# An antibody Fv against a halobacterial DUF2795 protein

The binder covered a patch of helices and adjoining loops on a DUF2795 domain-containing protein from Halobacteria. Although the target sequence was acidic overall, this surface presented several arginines, interspersed with small polar and hydrophobic side chains.

Target sequence: MSDEDEEEPAVTLGDRTPVEGAPLARVTSRLTWPKEKSEVDRLEGDSTIRTPDGPRELSAVLEEVDETYFQRRQEFETHVREVIGTGPIPTADE

Starting Fv: VH: QITLKESGPTLVKPTQTLTLTCTVSGFSLTSYNVHWIRQPPGKALEWLGVILLYGDTDYNAAFMSRLTITKDNSKNQVVLTMNNMDPVDTATYYCARESRFSPAFDYWGQGTLVTVSS VL: DIQMTQSPSSLSASVGDRVTITCKASQDLYDGLAWYQQKPGKAPKLLIYDGSIRLTGVPDRFSGSGYGTDFTFTISSLQPEDIATYFCQQQYDSPYTFGQGTKLEIK

A model of the two together, with the target as the first chain:
């Protein structure tokens, strides 16, 4: 969506309601593996990701991830999803 | 205005190496991933690979033994090299920009048909 | 590789009709699915990403829904200019894979 994201209950006609943050896959699509947590943080720590509980900065999520080295993309995503949860991302529908 | 344009040969003989250049305008290669995707006539799109904004690459395993993607950020060029071409590789080849919002392709080149035949 | 099964493979409808196309994925994509329109001889055009988010400039009659493995693309009132092939793309993992497409024709 555009950089003018709105998470609020205001409904945009025609399903143009923006969702703040990127899906986790958007971030992991910019990285190669294996990779250290510190390098993920250096490259993408400022990225905002979508979570079931709303948008969160990746740096903050990574502070809650205990593993510091990831051999594969799926391993990294599994650890992140243990922190942020799984399930539908909230939309700004009324 | 954002554009991508593929250039290179349209006819290649079996076993030859294909080199295609994607020239981009209106965005920086240091800020966006660029992908190569092909479409055989009448068939589904096939993802070939990507060069990341950081410079690393990822390739479809089906092609990785003969596929190389490189770029020159200052020249706004992304280059596909595919060795050992075969008639089954006849397809329209596209370069496409990955959206900043999601792993989806928001801008595509017009495509170039590459025919592989004797 | 994530397999994408799209249905129907072709569809004929009248102007004004509601058109529905589905994609099913071989594994959980969460909301990670995009829909494209491709007219003959042209590059694909992105319409919908993240399951339901319409790209700026795409007419309101186009919409997407779904989560997990089952996704639906809808044209609420078919227009003559909507003649094209439509296909989905999973956004979740490389290699990014595409549905085989639905060829839409107008009666």
């Amino acid at each position: 969506m555009s950089d003018e994201d709105e998470e609020e209950p205001a409904v945009t006609l025609g399903d143009r309601t923006p969702v703040e943050g990127a899906p986790l896959a958007r971030v992991t699509s910019r990285l190669t593996w294996p990779k250290e947590k510190s390098e993920v943080d250096r490259l993408e720590g400022d990225s905002t990701i979508r979570t079931p509980d709303g948008p969160r900065e990746l740096s903050a999520v990574l502070e809650e991830v205990d593993e510091t080295y990831f051999q594969r993309r799926q391993e990294f995503e599994t650890h992140v999803r243990e922190v942020i949860g799984t399930g539908p991302i909230p939309t700004a529908d009324e | 205005q954002i554009t991508l344009k593929e250039s290179g040969p349209t006819l290649v003989k079996p076993t030859q190496t294909l080199t295609l250049t994607c020239t981009v305008s209106g965005f920086s290669l240091t800020s966006y991933n660029v992908h190569w995707i092909r479409q055989p006539p009448g068939k589904a799109l096939e993802w070939l690979g990507v060069i990341l904004l950081y410079g690393d690459t990822d390739y479809n395993a089906a092609f990785m033994s003969r596929l190389t993607i490189t770029k020159d950020n200052s020249k706004n060029q992304v280059v596909l090299t595919m060795n050992n071409m075969d008639p089954v590789d006849t397809a329209t080849y596209y370069c496409a920009r990955e959206s900043r919002f999601s792993p989806a392709f928001d801008y595509w080149g017009q495509g170039t048909l590459v025919t592989v035949s004797s | 590789d994530i397999q994408m099964t799209q249905s129907p493979s072709s569809l004929s409808a009248s102007v004004g009709d509601r058109v529905t196309i589905t994609c099913k994925a071989s594994q959980d994509l969460y909301d990670g699915l995009a829909w494209y329109q491709q007219k003959p001889g042209k590059a694909p055009k992105l319409l919908i990403y993240d399951g339901s988010i319409r790209l700026t400039g795409v007419p309101d009659r186009f919409s997407g829904s779904g989560y997990g493995t089952d996704f639906t693309f809808t044209i609420s009132s078919l227009q003559p200019e909507d003649i094209a092939t439509y296909f989905c793309q999973q956004q979740y993992d490389s290699p990014y894979t595409f549905g085989q497409g639905t060829k839409l024709e107008i009666k």

All structures and binding outcomes described here were computed, and none was measured. Residues were numbered sequentially along each chain, without an antibody numbering scheme, and binder residues are marked VH or VL.

At the start, the VH loops lay over target A25 to T32 and reached target L43 and E44. VL met target R50, the helix bearing R73 and R81, and the loop from T86 to P88. Each design was built from and compared with the working design, the best one up to that point.

## CDR-H2 and the loops around target R26

Owing to VH D56S, the complex was predicted to weaken. The aspartate in CDR-H2 had rested against target T32 and hydrogen-bonded to it. Serine is shorter and uncharged, so it may have been a poorer partner for the threonine hydroxyl, but the variant gave no reliable structure to check. The mutation was dropped.

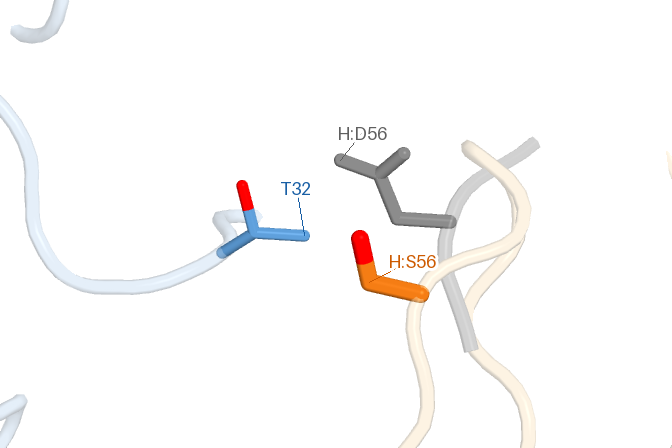
VH D56S beside target T32, with the old side chain in gray, the new one in orange and the target residue in blue. The close-ups each come from a single predicted structure, whose polar contacts are dashed; the text counts only contacts that most of the models share.

With VH S99Y + VL Y96F included, the binder was expected to fall far short of the working design. VH S99 in CDR-H3 had hydrogen-bonded through its backbone to target R26, while VL Y96 in CDR-L3 only grazed target S29. The variant could not be placed with confidence. Crowding by the new tyrosine and loss of the VL hydroxyl were both plausible causes, and neither mutation was kept.

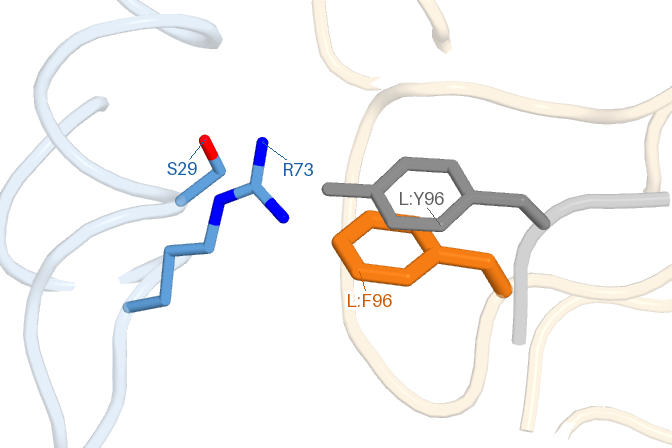
VL Y96F with target S29 and R73.

Following VH R100I, the modelled complex was less stable. The CDR-H3 arginine had made a backbone hydrogen bond to target R26 while holding its own positive charge close to that residue. Isoleucine removed the like charge, but its hydrophobic, β-branched side chain may have suited this polar loop poorly. No dependable pose was available to confirm that, and the arginine stayed.

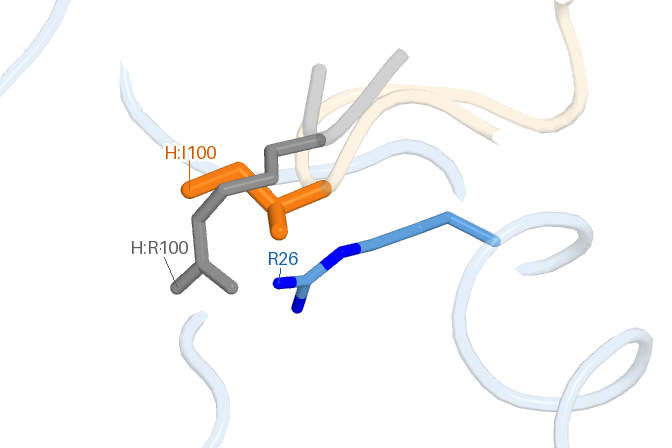
VH R100I with target R26.

## CDR-H3 and the VL loops around target R50

Owing to VH P103V + VL D50L, predicted binding weakened sharply. The CDR-H3 proline had packed against target A25 and R26, and the CDR-L2 aspartate had formed a salt bridge with target R50. Valine would relax the backbone constraint of proline, and leucine could not pair with arginine. With the pose uncertain and both changed together, the loss could not be apportioned, and the pair was discarded.

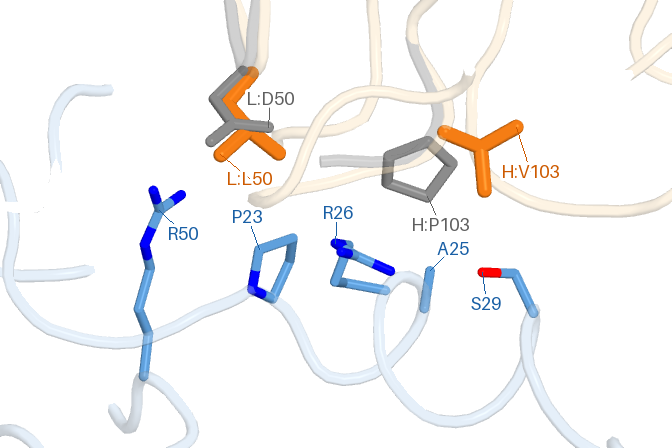
VH P103V + VL D50L laid onto the earlier design's pose, with target P23, A25, R26, S29 and R50.

As long as VL I53F was included, the binder was predicted to outbind the working design. The CDR-L2 isoleucine had made only marginal contact with target R50, whereas phenylalanine packed against target V19 and T91. The larger ring probably reached nonpolar surface that isoleucine had left uncovered. This became the working design.

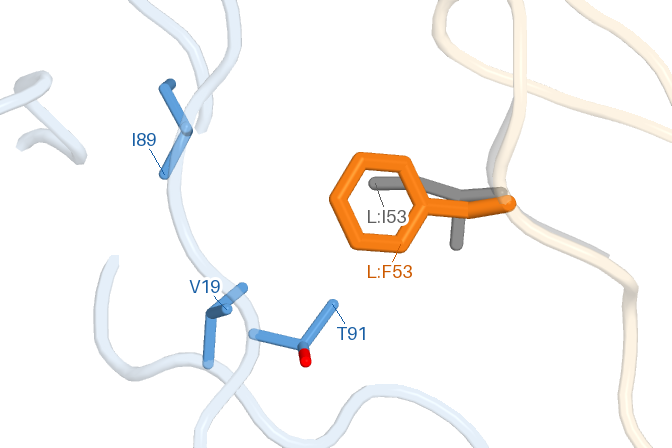
VL I53F with target V19, I89 and T91, the old binder laid onto the new pose.

Following VL Q27Y + VL S52I, the computed complex was more stable. VL Q27 in CDR-L1 had brushed target Q74, but its replacement held no steady contact, nor did either residue at VL position 52 in CDR-L2. The pose shifted: VL D31 gained a salt bridge with target R50, VL D93 packed against target R73, and VL F53 left target T91. The benefit therefore seemed indirect and could not be assigned to either mutation. Both were carried forward.

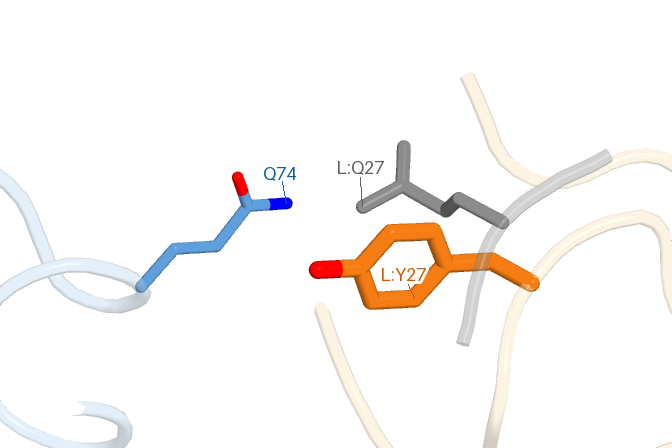
VL Q27Y with target Q74.

Owing to VH S102F + VL D31S, the complex was predicted to weaken greatly. VH S102 in CDR-H3 had lightly touched target R26, and VL D31 in CDR-L1 had supplied the recently formed bridge to target R50. A phenyl ring may have been too large for the first site, and serine removed the charge at the second. No trustworthy structure emerged to distinguish these effects, and the pair was set aside.

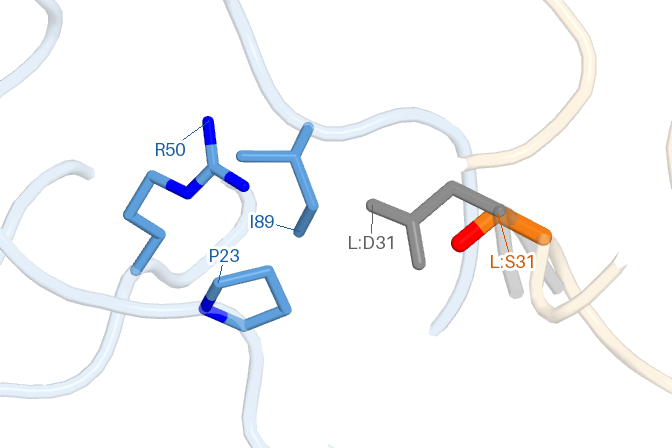
VL D31S with target P23, R50 and I89.

## CDR-L3 and the helix bearing target R73

With VL D93S in place, the binder was expected to underperform the working design. The aspartate had packed against target R73, formed a salt bridge with it and hydrogen-bonded to target Q74. In a shifted pose, serine retained only the bond to Q74. Losing both packing and charge beside the arginine was the likely cost, so the aspartate was retained.

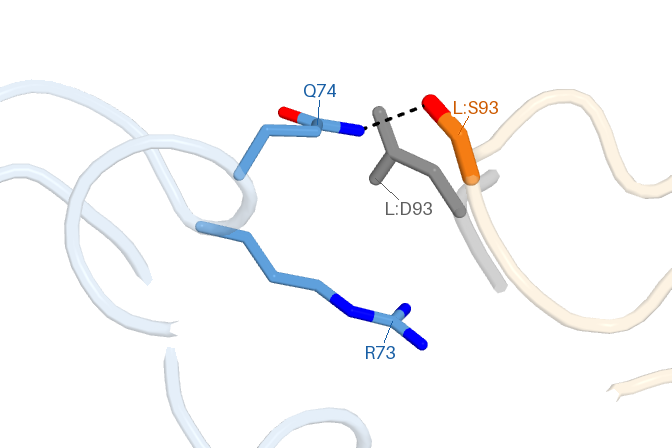
VL D93S with target R73 and Q74.

Following VL Y92V, the modelled complex was about equally stable. Valine preserved the backbone hydrogen bond to target R73 but gave up the tyrosine's packing and hydrogen bond with target E77, suggesting that the ring was dispensable. As the pose moved, VL D93 also lost its packing and salt bridge with target R73. The contacts did not explain why those losses were tolerated here. The working design was unchanged.

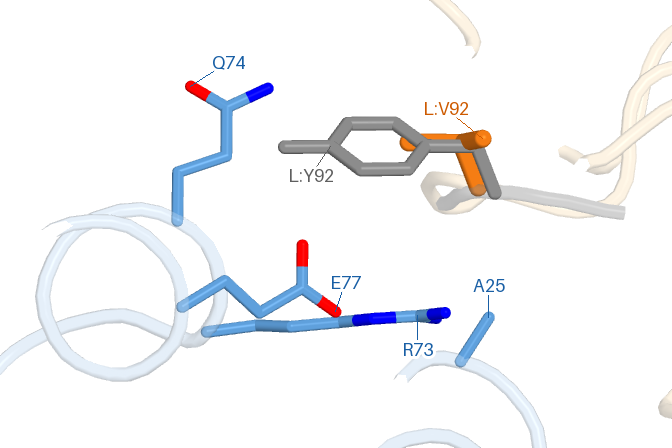
VL Y92V with target A25, R73, Q74 and E77.

## The VH loops along target R26 to T32

Owing to VH L52F, computed binding weakened severely. This CDR-H2 leucine had lain against target R30 and L31. Phenylalanine is also hydrophobic, so the problem was more probably shape, with a broad, rigid ring failing to fit where leucine had. The variant's binding mode remained unresolved, and leucine was kept.

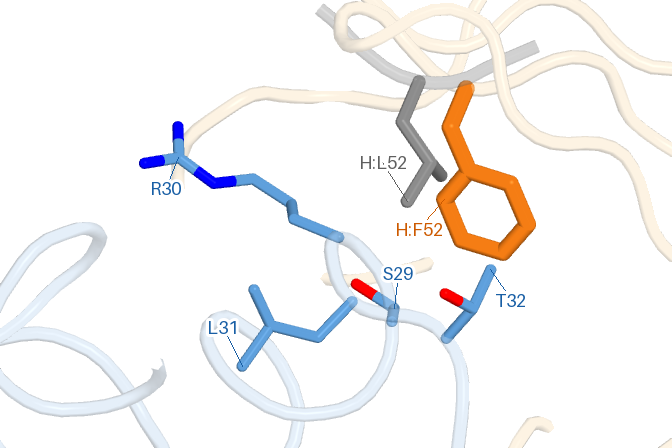
VH L52F with target S29, R30, L31 and T32.

When VH Y54F + VH R100I was included, the binder was predicted to trail the working design by a wide margin. VH Y54 in CDR-H2 had packed against target R30 and L43 and hydrogen-bonded to target E44 and the L43 backbone. VH R100 had maintained its backbone bond to target R26. Phenylalanine lacked the hydroxyl for side-chain hydrogen bonds, which may have compounded the penalty seen earlier for VH R100I alone. No reliable pose was obtained, and both were dropped.

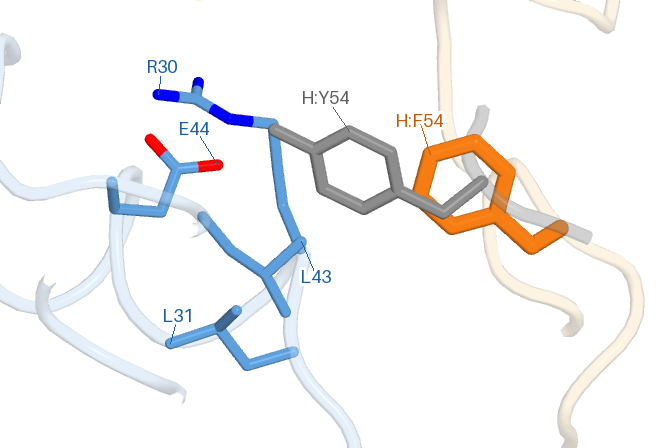
VH Y54F with target R30, L31, L43 and E44.

## The CDR3 loops and CDR-L1

Following VH R100E + VL Y92E, the predicted complex was more stable. Both positions kept their backbone hydrogen bonds, to target R26 and R73 respectively. VL E92 exchanged the tyrosine's contacts with target E77 for a salt bridge with target R81, although it sat near the like charge of E77. The pose shifted, bringing VH P103 against target S29 and breaking the bond from VL D93 to target Q74. Two added acids plausibly complemented this arginine-rich surface, though neither was tested alone. Both entered the working design.

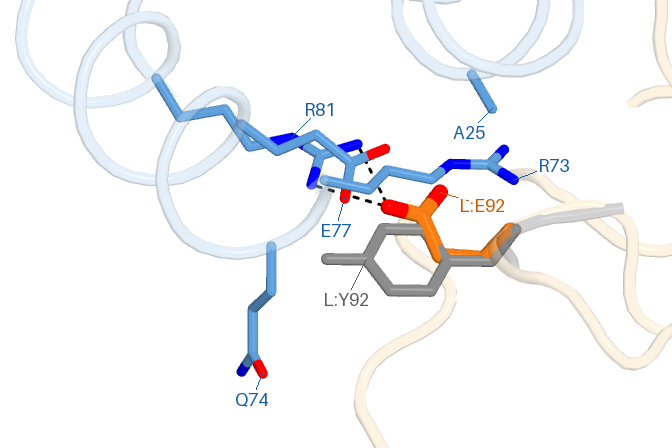
VL Y92E with target A25, R73, Q74, E77 and R81.

With VL D31E, the complex was computed to hold together about as well as before. The longer acid lay against target P23 and no longer bridged to target R50. In the adjusted pose, VL D93 regained its bond to target Q74 and VH P103 left target S29. The bridge from this position thus appeared replaceable, at least with the charge preserved. The mutation was not adopted.

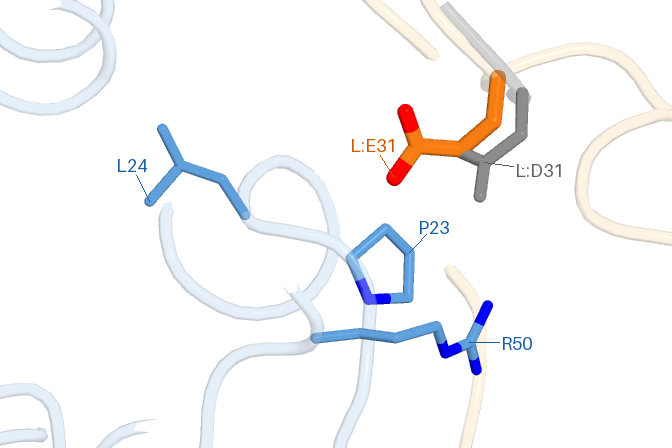
VL D31E with target P23, L24 and R50.

As long as VL Y27Q was included, the binder was expected to track the working design closely. The restored glutamine hydrogen-bonded to target Q74, which tyrosine had only skimmed, while a change in pose cost VL D93 its salt bridge with target R73. These effects may have offset each other. Tyrosine seemed unnecessary in this background, but it remained in the working design.

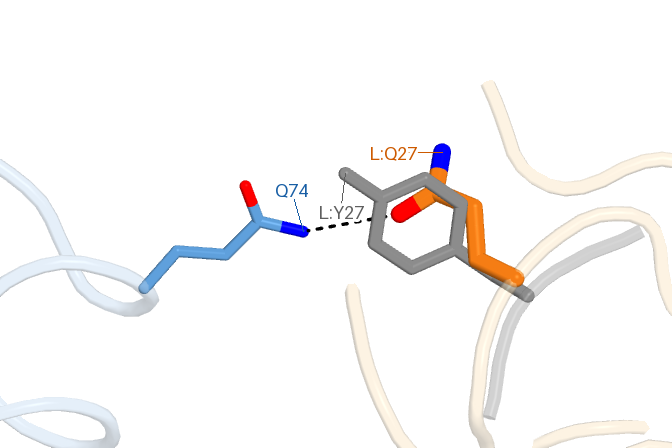
VL Y27Q with target Q74.

## Packing positions across VH and VL

Following VH E100K + VH P103W, the modelled complex was far less stable. Lysine lost the backbone bond to target R26 and scarcely contacted it. Tryptophan packed against target R26 alone, where proline had also covered A25 and S29, and VH L52 came away from target R30 and L31. The bulky indole may have displaced VH, with the positive lysine adding repulsion. Neither mutation was kept.

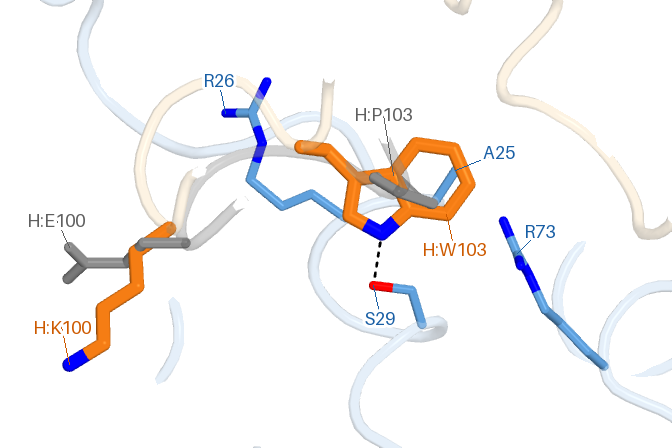
VH E100K + VH P103W with target A25, R26, S29 and R73.

Owing to VH L52D + VL F53T, predicted binding fell steeply. The aspartate traded leucine's packing against target R30 and L31 for hydrogen bonds and packing with target T32. Threonine held no lasting contact where phenylalanine had covered target L13 and V19.

The interface rearranged around them. VH Y54 slid from target R30 to L31, VH D56 swapped its hydrogen bond to target T32 for a salt bridge with target K35, VH P103 reached target R73, and VH E100 lost its bond to target R26. The new contacts apparently could not make up for the hydrophobic packing lost, and the pair was rejected.

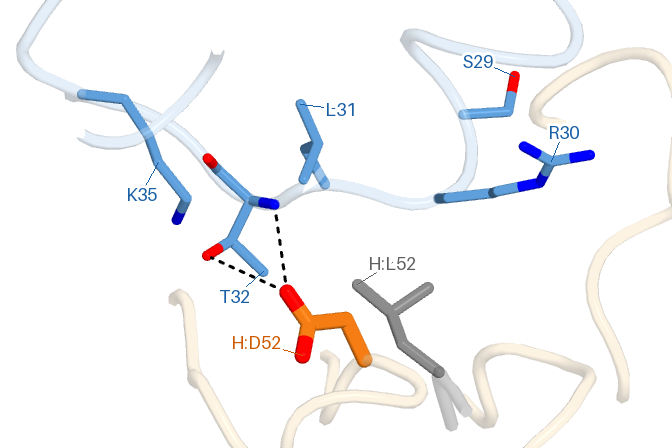
VH L52D with target S29, R30, L31, T32 and K35.

With VL Y30W + VL D50Y included, the binder was predicted to bind far more weakly than the working design. Tryptophan in CDR-L1 preserved the packing against target R81 and T86. The new tyrosine still lay against target P23 but lacked the aspartate's salt bridge to target R50, and the shifted pose brought VL Y27 against target Q74. The missing bridge was the most visible explanation, although a cost from tryptophan could not be excluded. The pair was not retained.

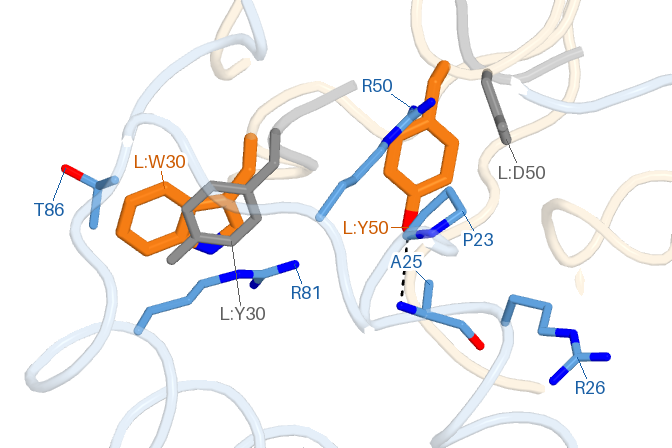
VL Y30W + VL D50Y with target P23, R50, R81 and T86.

## The whole interface

The best design overall carried VH R100E + VL Q27Y + VL S52I + VL I53F + VL Y92E. Its interface was modelled with confidence, and its predicted binding was far better than that of the starting Fv.

Final Fv: VH: QITLKESGPTLVKPTQTLTLTCTVSGFSLTSYNVHWIRQPPGKALEWLGVILLYGDTDYNAAFMSRLTITKDNSKNQVVLTMNNMDPVDTATYYCARESEFSPAFDYWGQGTLVTVSS VL: DIQMTQSPSSLSASVGDRVTITCKASYDLYDGLAWYQQKPGKAPKLLIYDGIFRLTGVPDRFSGSGYGTDFTFTISSLQPEDIATYFCQQQEDSPYTFGQGTKLEIK

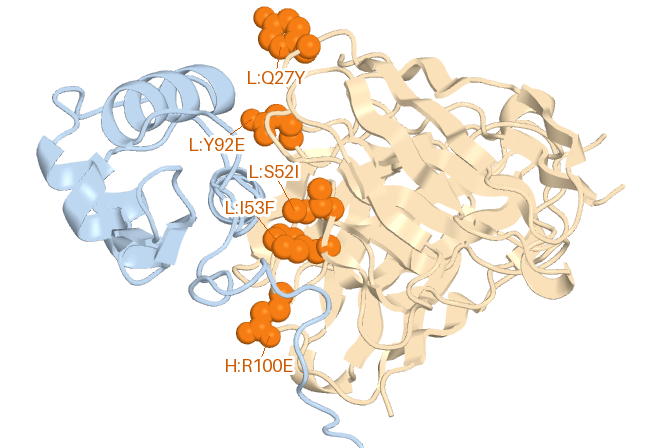
The whole final complex, with the target in pale blue, the binder in pale orange and side chains that differ from the start as orange spheres.

The predictions favored acidic side chains facing the target's arginines: VL D50 and D31 at target R50, VL D93 at target R73, VL E92 at target R81, and VH E100 near target R26, where the contact ran through the binder's backbone. Support for most of these came from paired mutations, and some individual salt bridges were lost without an evident penalty.

They also favored well-fitted hydrophobic packing, most clearly leucine at VH 52 against target R30 and L31 and phenylalanine at VL 53 against target L13 and V19. Aspartate was preferred to serine at VH 56, beside target T32. Paired mutations gave less direct support for proline at VH 103 and for the hydroxyl of VH Y54. By contrast, VL 27 accepted glutamine or tyrosine, VL 31 accepted either acid, and VL 92 needed no aromatic ring.

The predictions argued against phenylalanine at VH 52, isoleucine at VH 100 and serine at VL 93. With the caution due to paired mutations, they also disfavored bulky aromatics at VH 99, 102 and 103, uncharged residues at VL 50, and polar replacements for the hydrophobic side chains at VH 52 and VL 53.